# Side-chain substitutions in a minibinder for a bacterial N-acetyltransferase domain

The target is a bacterial N-acetyltransferase domain-containing protein.

Target sequence: MIRIGYNGLNNFKINIMDYKITHQPEQKLFKTEVDGRTAFVEYRLLGDYLDIIHTIVPKPIEGRGIAAALVKAAYDFALANGMKPKATCSYAVRWLERHPEMNADS

Starting binder sequence: SYRRRVRITKRQVAQLRRLAKRIKSPQNRALLLKKVDTAEDMIWDFEDVVEAGSSEEEAERLKENTEEALGLLFLLAMAFIAQ

Here is the predicted structure of the unmutated complex.
Amino acid sequence: MIRIGYNGLNNFKINIMDYKITHQPEQKLFKTEVDGRTAFVEYRLLGDYLDIIHTIVPKPIEGRGIAAALVKAAYDFALANGMKPKATCSYAVRWLERHPEMNADS
Amino acid sequence: SYRRRVRITKRQVAQLRRLAKRIKSPQNRALLLKKVDTAEDMIWDFEDVVEAGSSEEEAERLKENTEEALGLLFLLAMAFIAQ
């Protein structure tokens, strides 16, 4: 039986899926560094919309929820600043389909 | 099959959400639930790859990453319940 205390979980893999995301508003990017590699989403401002136009995750770090985290960060920023989410990037289109709460204006 | 693996991972998310109700610390419960939400996004990415008929290498990578994340979340949930 493997015994893992709370501190042991924090020291080994508890921080998986905890991504430090940086917003670069001049470049219209949200990005993160994972395992020495950079992943990002790029957006454009279109009227009242924040439109995600590119989602880039290097292959060695794919499948770890990084793209979803970046998309969510961009749309959380949009909502916090009175903008609405829009998706041109196909990944973001599918993400919005699965998160209808992002479009709940009432 | 990979479709079966997708279904299993979705059931595991449901199990984790039920286990979260047994965590007494609101802070620990919220931490677990936030990570479960991220794992659910990983499952949707895994499902997309399977349904698009992507390469076996890509499907296997997403399966392995998703299943590893879920396993760690079960360990975390049980540790939080024991506190």
């Amino acid at each position: 039986m493997i015994r893992i205390g709370y501190n042991g979980l924090n020291n080994f893999k508890i921080n998986i899926m905890d991504y430090k995301i940086t917003h670069q508003p001049e470049q219209k990017l949200f990005k993160t560094e994972v395992d020495g590699r950079t992943a990002f989403v790029e957006y454009r401002l279109l009227g009242d919309y924040l439109d995600i136009i590119h989602t880039i995750v290097p292959k060695p770090i794919e499948g770890r929820g990084i793209a979803a985290a970046l998309v969510k960060a961009a749309y959380d920023f949009a909502l916090a600043n009175g903008m609405k989410p829009k998706a041109t990037c196909s990944y973001a289109v599918r993400w919005l389909e699965r998160h209808p709460e992002m479009n709940a204006d009432s | 099959s990979y479709r079966r693996r997708v279904r299993i991972t979705k059931r595991q998310v449901a199990q984790l959400r039920r286990l979260a109700k047994r965590i007494k610390s609101p802070q620990n419960r919220a931490l677990l639930l936030k990570k479960v939400d991220t794992a659910e996004d990983m499952i949707w990415d895994f499902e997309d790859v399977v349904e698009a008929g992507s390469s076996e290498e890509e499907a296997e990578r997403l399966k392995e990453n998703t299943e590893e994340a879920l396993g760690l979340l079960f360990l975390l949930a049980m540790a939080f319940i024991a506190q």

Every structure and outcome here is computed rather than measured, so treat each as plausible but unconfirmed.

## 1. Phenylalanine 80 to leucine

In the starting binder, our first working design, Phe80 of helix 3 rests against the target's Tyr6. Leucine here is predicted to be neutral. It contacts the target's Leu9 instead, so one hydrophobic contact may stand in for another. Only beneficial substitutions are carried forward, and Phe80 stays.

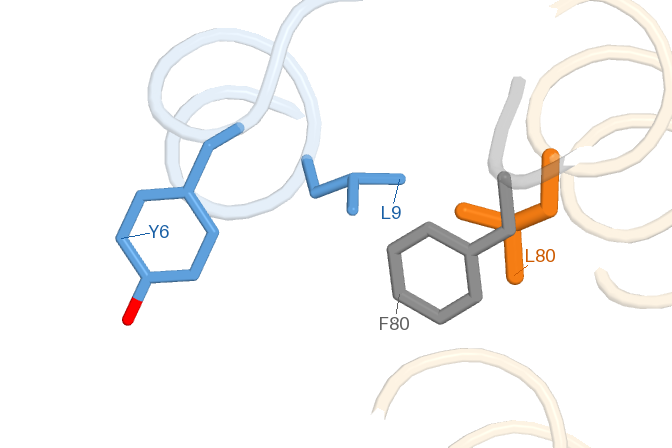
Phenylalanine 80 to leucine, with the old side chain in gray, the new one in orange and the target's Tyr6 and Leu9 in blue. Throughout, dashed lines are the polar contacts of just the one model drawn; the text counts only contacts that most of the models share.

## 2. Alanine 69 to tryptophan

The binder's Ala69, on helix 3, touches Met17 in a target loop. The substitution is predicted to be deleterious. Tryptophan reaches the target's Ile16 as well as Met17, but its bulk probably costs more than the added contact returns.

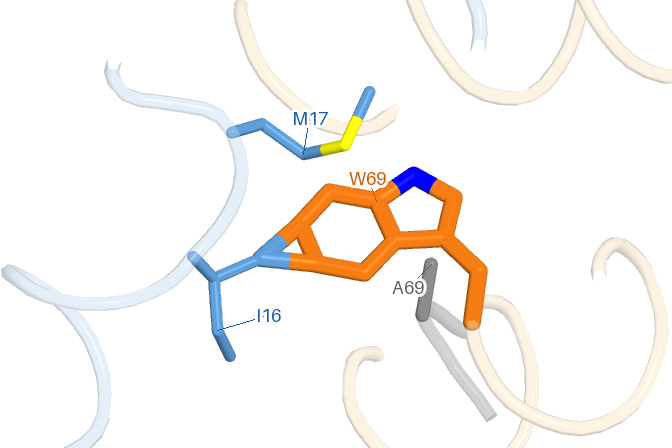
Alanine 69 to tryptophan, beside the target's Ile16 and Met17.

## 3. Leucine 73 to phenylalanine

One helical turn along, the binder's Leu73 also lies against the target's Met17. The predicted effect of phenylalanine is neutral. The ring settles on neighboring Ile16, apparently a fair exchange, although the binder's Glu47 loses its salt bridge to the target's Arg98.

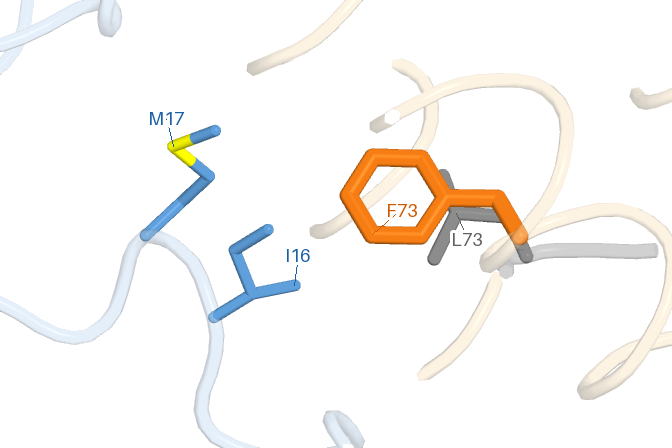
Leucine 73 to phenylalanine, with the target's Ile16 and Met17.

## 4. Alanine 39 to histidine

Ala39, on the binder's helix 2, only grazes the target's Met17. Histidine is predicted to be strongly deleterious. The binder can no longer be placed reliably on the target, leaving no contacts to interpret. A lack of room for the ring is one possible cause.

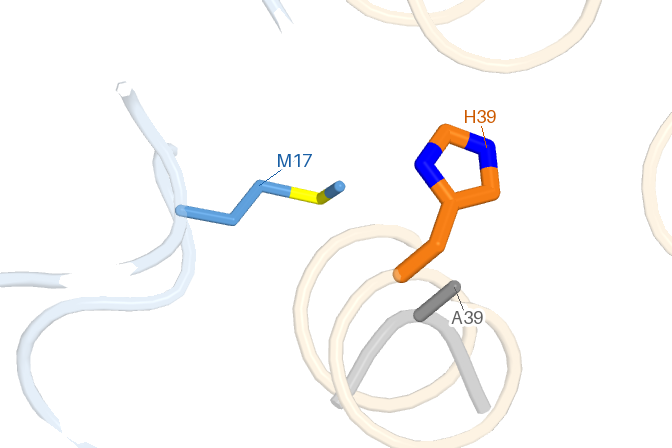
Alanine 39 to histidine, near the target's Met17.

## 5. Phenylalanine 80 to tyrosine

This step adds a hydroxyl to the binder ring that meets the target's Tyr6. It is predicted to be deleterious. Tyr80 finds no lasting partner, and the binder's Leu76 loses the target's Leu9. Since leucine is tolerated at position 80, the trouble may be the added polarity.

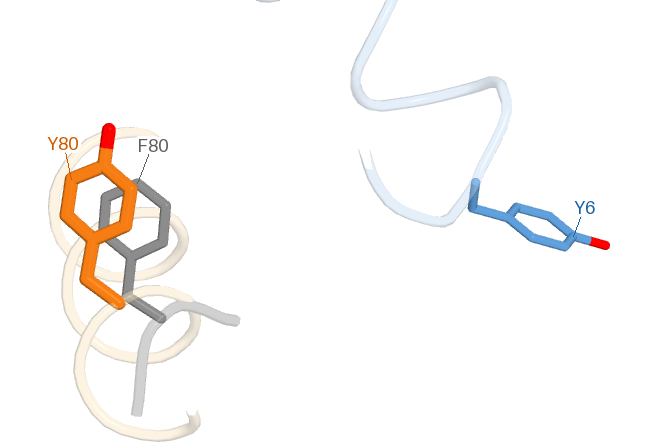
Phenylalanine 80 to tyrosine, with the target's Tyr6.

## 6. Tryptophan 44 to glutamine

On helix 2, the binder's Trp44 lies against the target's Arg98 and His99, and its backbone hydrogen-bonds to Arg98. Glutamine comes out as deleterious in the prediction. It still touches Arg98 but loses the hydrogen bond and His99, while the binder's Leu76 leaves the target's Leu9. A slim amide probably cannot replace the broad indole surface.

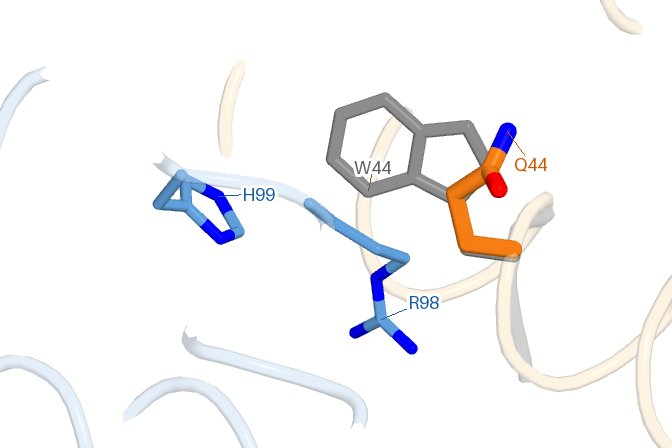
Tryptophan 44 to glutamine, beside the target's Arg98 and His99.

## 7. Methionine 42 to tryptophan

Met42 of the binder's helix 2 nestles against the target loop residues Met17 and Arg64. A strongly deleterious effect is predicted for tryptophan. It contacts the target's Ile16, Met17 and Gly65, and the binder's Glu58 and Arg61 gain contacts with the target's Glu62. Despite these additions, the rigid ring likely fits poorly where flexible methionine can adapt.

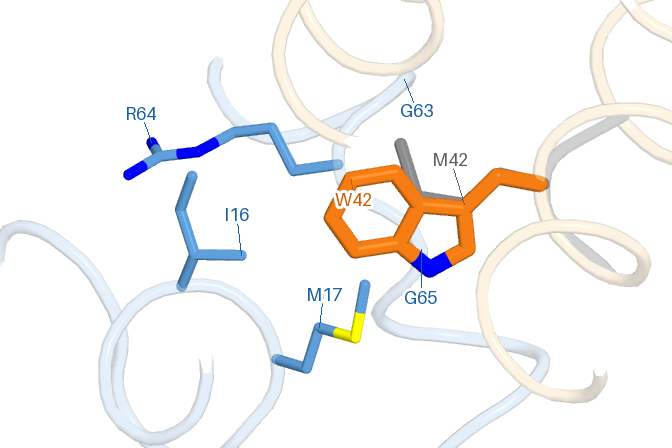
Methionine 42 to tryptophan, among the target's Ile16, Met17, Gly63, Arg64 and Gly65.

## 8. Glutamate 47 to alanine

The binder's Glu47, on helix 2, forms a salt bridge with the target's Arg98. Trimming it to alanine is predicted to be deleterious. Ala47 has no stable contact with the target, and removing a negative charge beside arginine is the likely cost. The bridge itself may not be the whole story, as step 3 loses it without penalty.

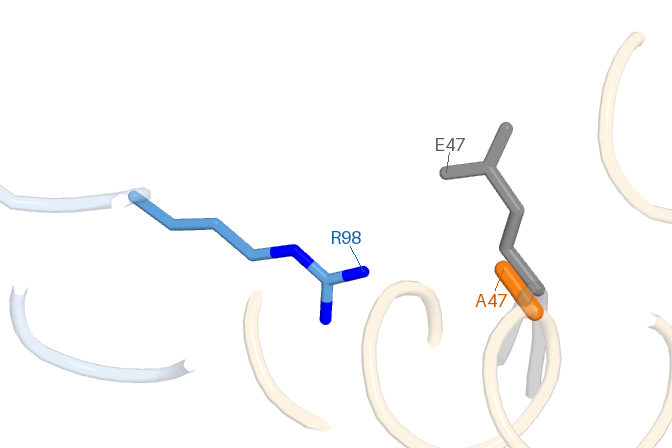
Glutamate 47 to alanine, with the target's Arg98.

## 9. Tryptophan 44 to lysine

This step returns to the binder tryptophan that covers the target's Arg98 and His99. Lysine is predicted to be strongly deleterious. It touches only Arg98, putting like charges together. That arginine's salt bridge to the binder's Glu47 gives way to one with Asp45, and the binder's Leu76 loses the target's Leu9. Repulsion on top of the missing ring would explain why lysine fares worse than glutamine.

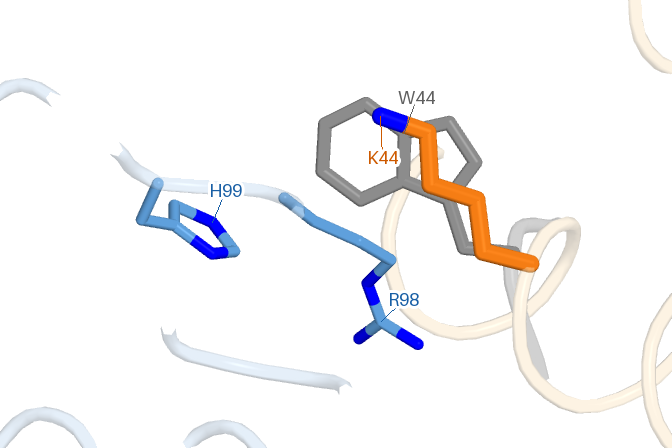
Tryptophan 44 to lysine, beside the target's Arg98 and His99.

## 10. Lysine 35 to glutamate

From helix 2, the binder's Lys35 leans on the target's Ile14 and hydrogen-bonds to its backbone. The prediction for this charge reversal is deleterious. Glu35 merely brushes the target's Ile14, Asn15 and Ile16, probably because a carboxylate cannot donate a hydrogen bond to a backbone carbonyl. Elsewhere the binder's Thr38 and Asn65 gain contacts, but its Trp44 loses the hydrogen bond to the target's Arg98.

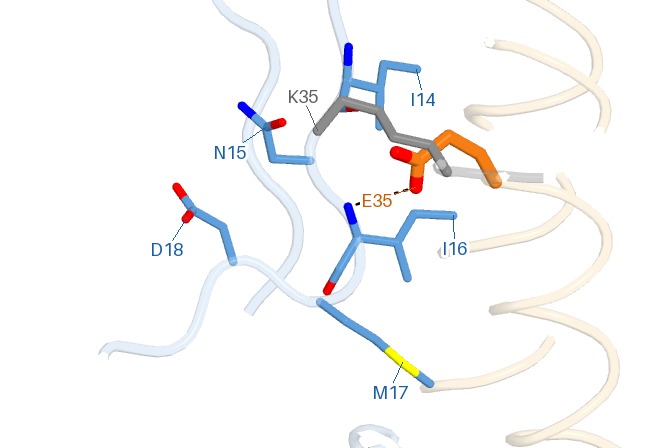
Lysine 35 to glutamate, along the target stretch from Ile14 to Asp18.

## 11. Leucine 76 to arginine

Leu76, on the binder's helix 3, sits against the target's Leu9. Arginine is predicted to be deleterious. It only skims the target's Leu9 and Ile14, and the backbone hydrogen bond from the binder's Trp44 disappears again. A charged group seems ill suited to this greasy patch.

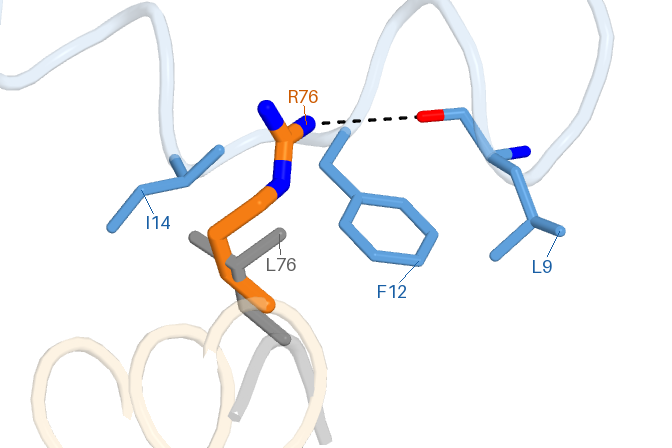
Leucine 76 to arginine, near the target's Leu9, Phe12 and Ile14.

## 12. Glutamate 58 to arginine

The binder's Glu58, on helix 3, lies close to another negative charge, Glu62 in a target loop. This substitution is predicted to be beneficial, and it joins the working design. Arg58 rests against Glu62 and forms a salt bridge with it, while the binder's Leu62 now touches that glutamate too. Turning repulsion into attraction is the likely reason.

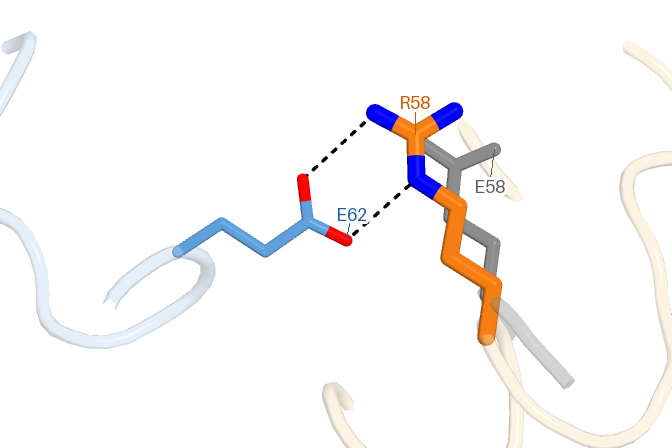
Glutamate 58 to arginine, with the target's Glu62.

## 13. Alanine 79 to leucine

Late in the binder's helix 3, Ala79 has no consistent contact with the target. Leucine is neutral in the prediction and is not kept. It just reaches the target's Leu9, perhaps too lightly to matter. Elsewhere, the target's Met17 trades the binder's Lys35 for Ala69, and the binder's Arg58 fits less closely against the target's Glu62.

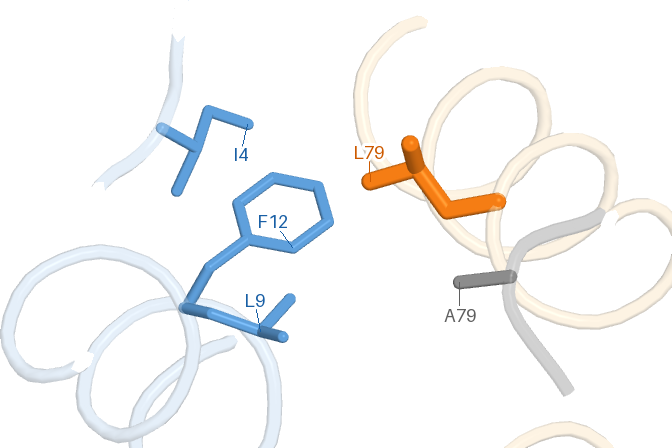
Alanine 79 to leucine, near the target's Ile4, Leu9 and Phe12.

## 14. Alanine 39 to tryptophan

The binder's Ala39 makes only glancing contact with the target's Met17. Tryptophan is predicted to be strongly deleterious. It presses on Met17, but the binder shifts, and its Glu47 and Asp48 lose contacts with the target's Arg98 and Arg94, respectively. Taken with histidine in step 4, this suggests that position 39 needs to be small.

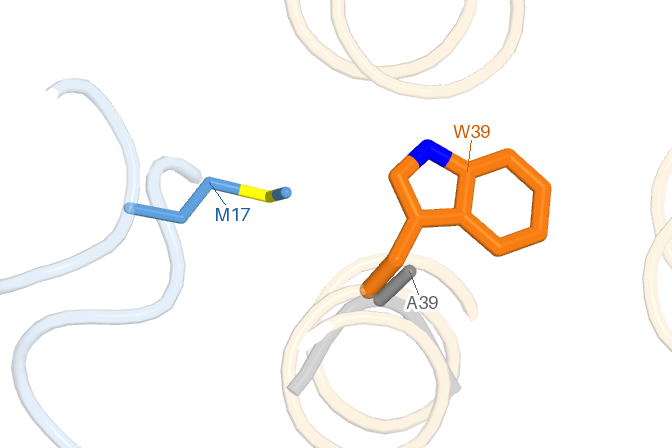
Alanine 39 to tryptophan, beside the target's Met17.

## 15. Threonine 38 to alanine

Next door on helix 2, the binder's Thr38 contacts the target's Met17. Alanine is predicted to be beneficial and enters the working design alongside Arg58. Met17 now lies against the binder's Ala38, Ala39 and Met42, though no longer Lys35. The binder's Asn65 also gains the target's Gly63, while the Glu47 salt bridge to the target is lost. The smaller side chain may let the helix settle more snugly around Met17.

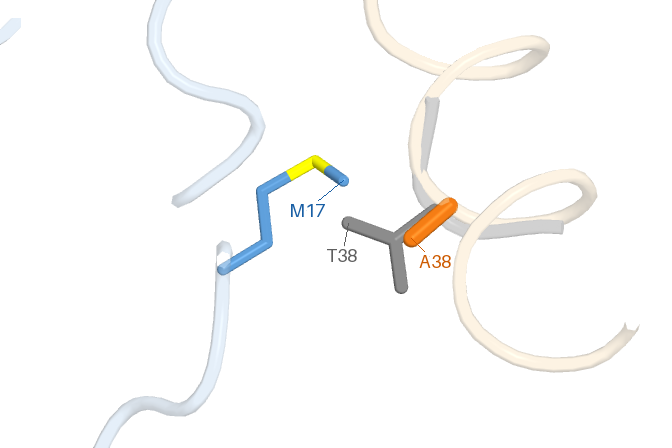
Threonine 38 to alanine, with the target's Met17.

## 16. Methionine 42 to tyrosine

In the working design, Met42 spans the target's Met17 and Arg64. The predicted effect of tyrosine is strongly deleterious. It keeps only Arg64, and the binder moves: its Asp45 gains hydrogen bonds to the target backbone at Arg64 and Gly65, while its Ala39, Trp44 and Arg58 lose contacts. As in step 7, a large ring appears not to fit between these loops.

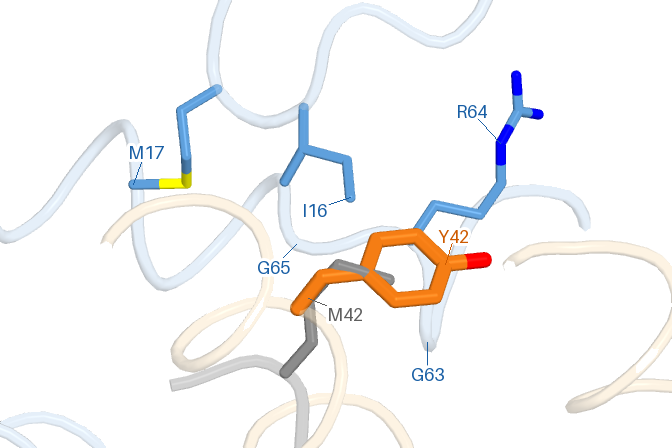
Methionine 42 to tyrosine, among the target's Ile16, Met17, Gly63, Arg64 and Gly65.

## 17. Isoleucine 43 to valine

Ile43, on the binder's helix 2, makes no sustained contact with the target. Valine is predicted to be beneficial and is kept. It does not engage the target either, although the salt bridge from the binder's Glu47 to the target's Arg98 returns. The effect is presumably indirect, and the contacts do not show how it arises.

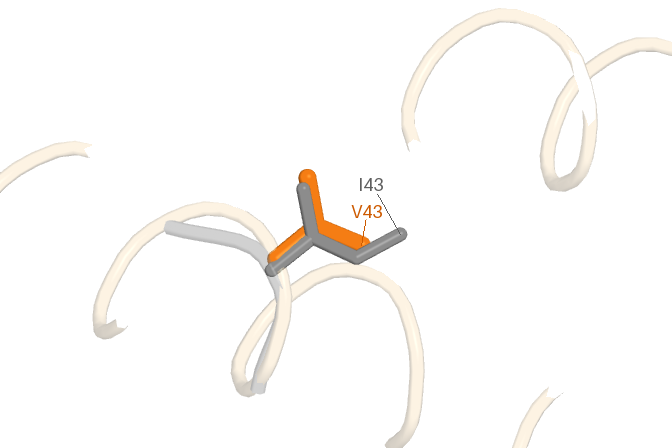
Isoleucine 43 to valine, with no target residue near enough to be drawn.

## The final design

The best design of the series combines threonine 38 to alanine, isoleucine 43 to valine and glutamate 58 to arginine. It is predicted to be far better than the start, and its interface is modelled with confidence.

Final binder sequence: SYRRRVRITKRQVAQLRRLAKRIKSPQNRALLLKKVDAAEDMVWDFEDVVEAGSSEERAERLKENTEEALGLLFLLAMAFIAQ

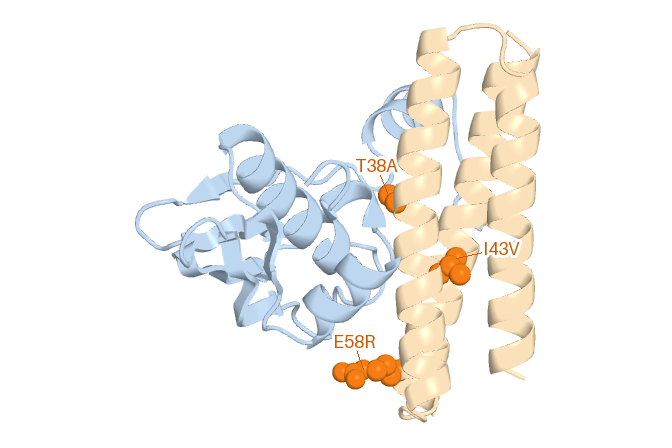
The final complex, with the target in pale blue, the binder in pale orange and the side chains that differ from the start as orange spheres.

## What this target wants from a binder

Around the target's Ile16 and Met17, the predictions favor a close, nonpolar fit: alanines at binder positions 38, 39 and 69, flexible methionine at 42, and leucine or phenylalanine at 73. Nearby, they prefer lysine at 35, which can hydrogen-bond to the target backbone, and valine over isoleucine at 43.

They also favor complementary charges. The binder's Glu47 and Asp48 face the target's Arg94 and Arg98 patch, while its Arg58 and Arg61 pair with the target's Glu62. The binder's Trp44 provides a broad aromatic surface for the target's Arg98 and His99. The binder's Asp41, Asp45 and Asn65 add hydrogen bonds, though no step tests them.

The predictions argue against bulky rings at binder positions 39, 42 and 69, like charges beside the target's Arg98 or Glu62, and charged or polar groups at binder positions 76 and 80. On this surface, a side chain that fits tends to do better than one that simply reaches more of the target.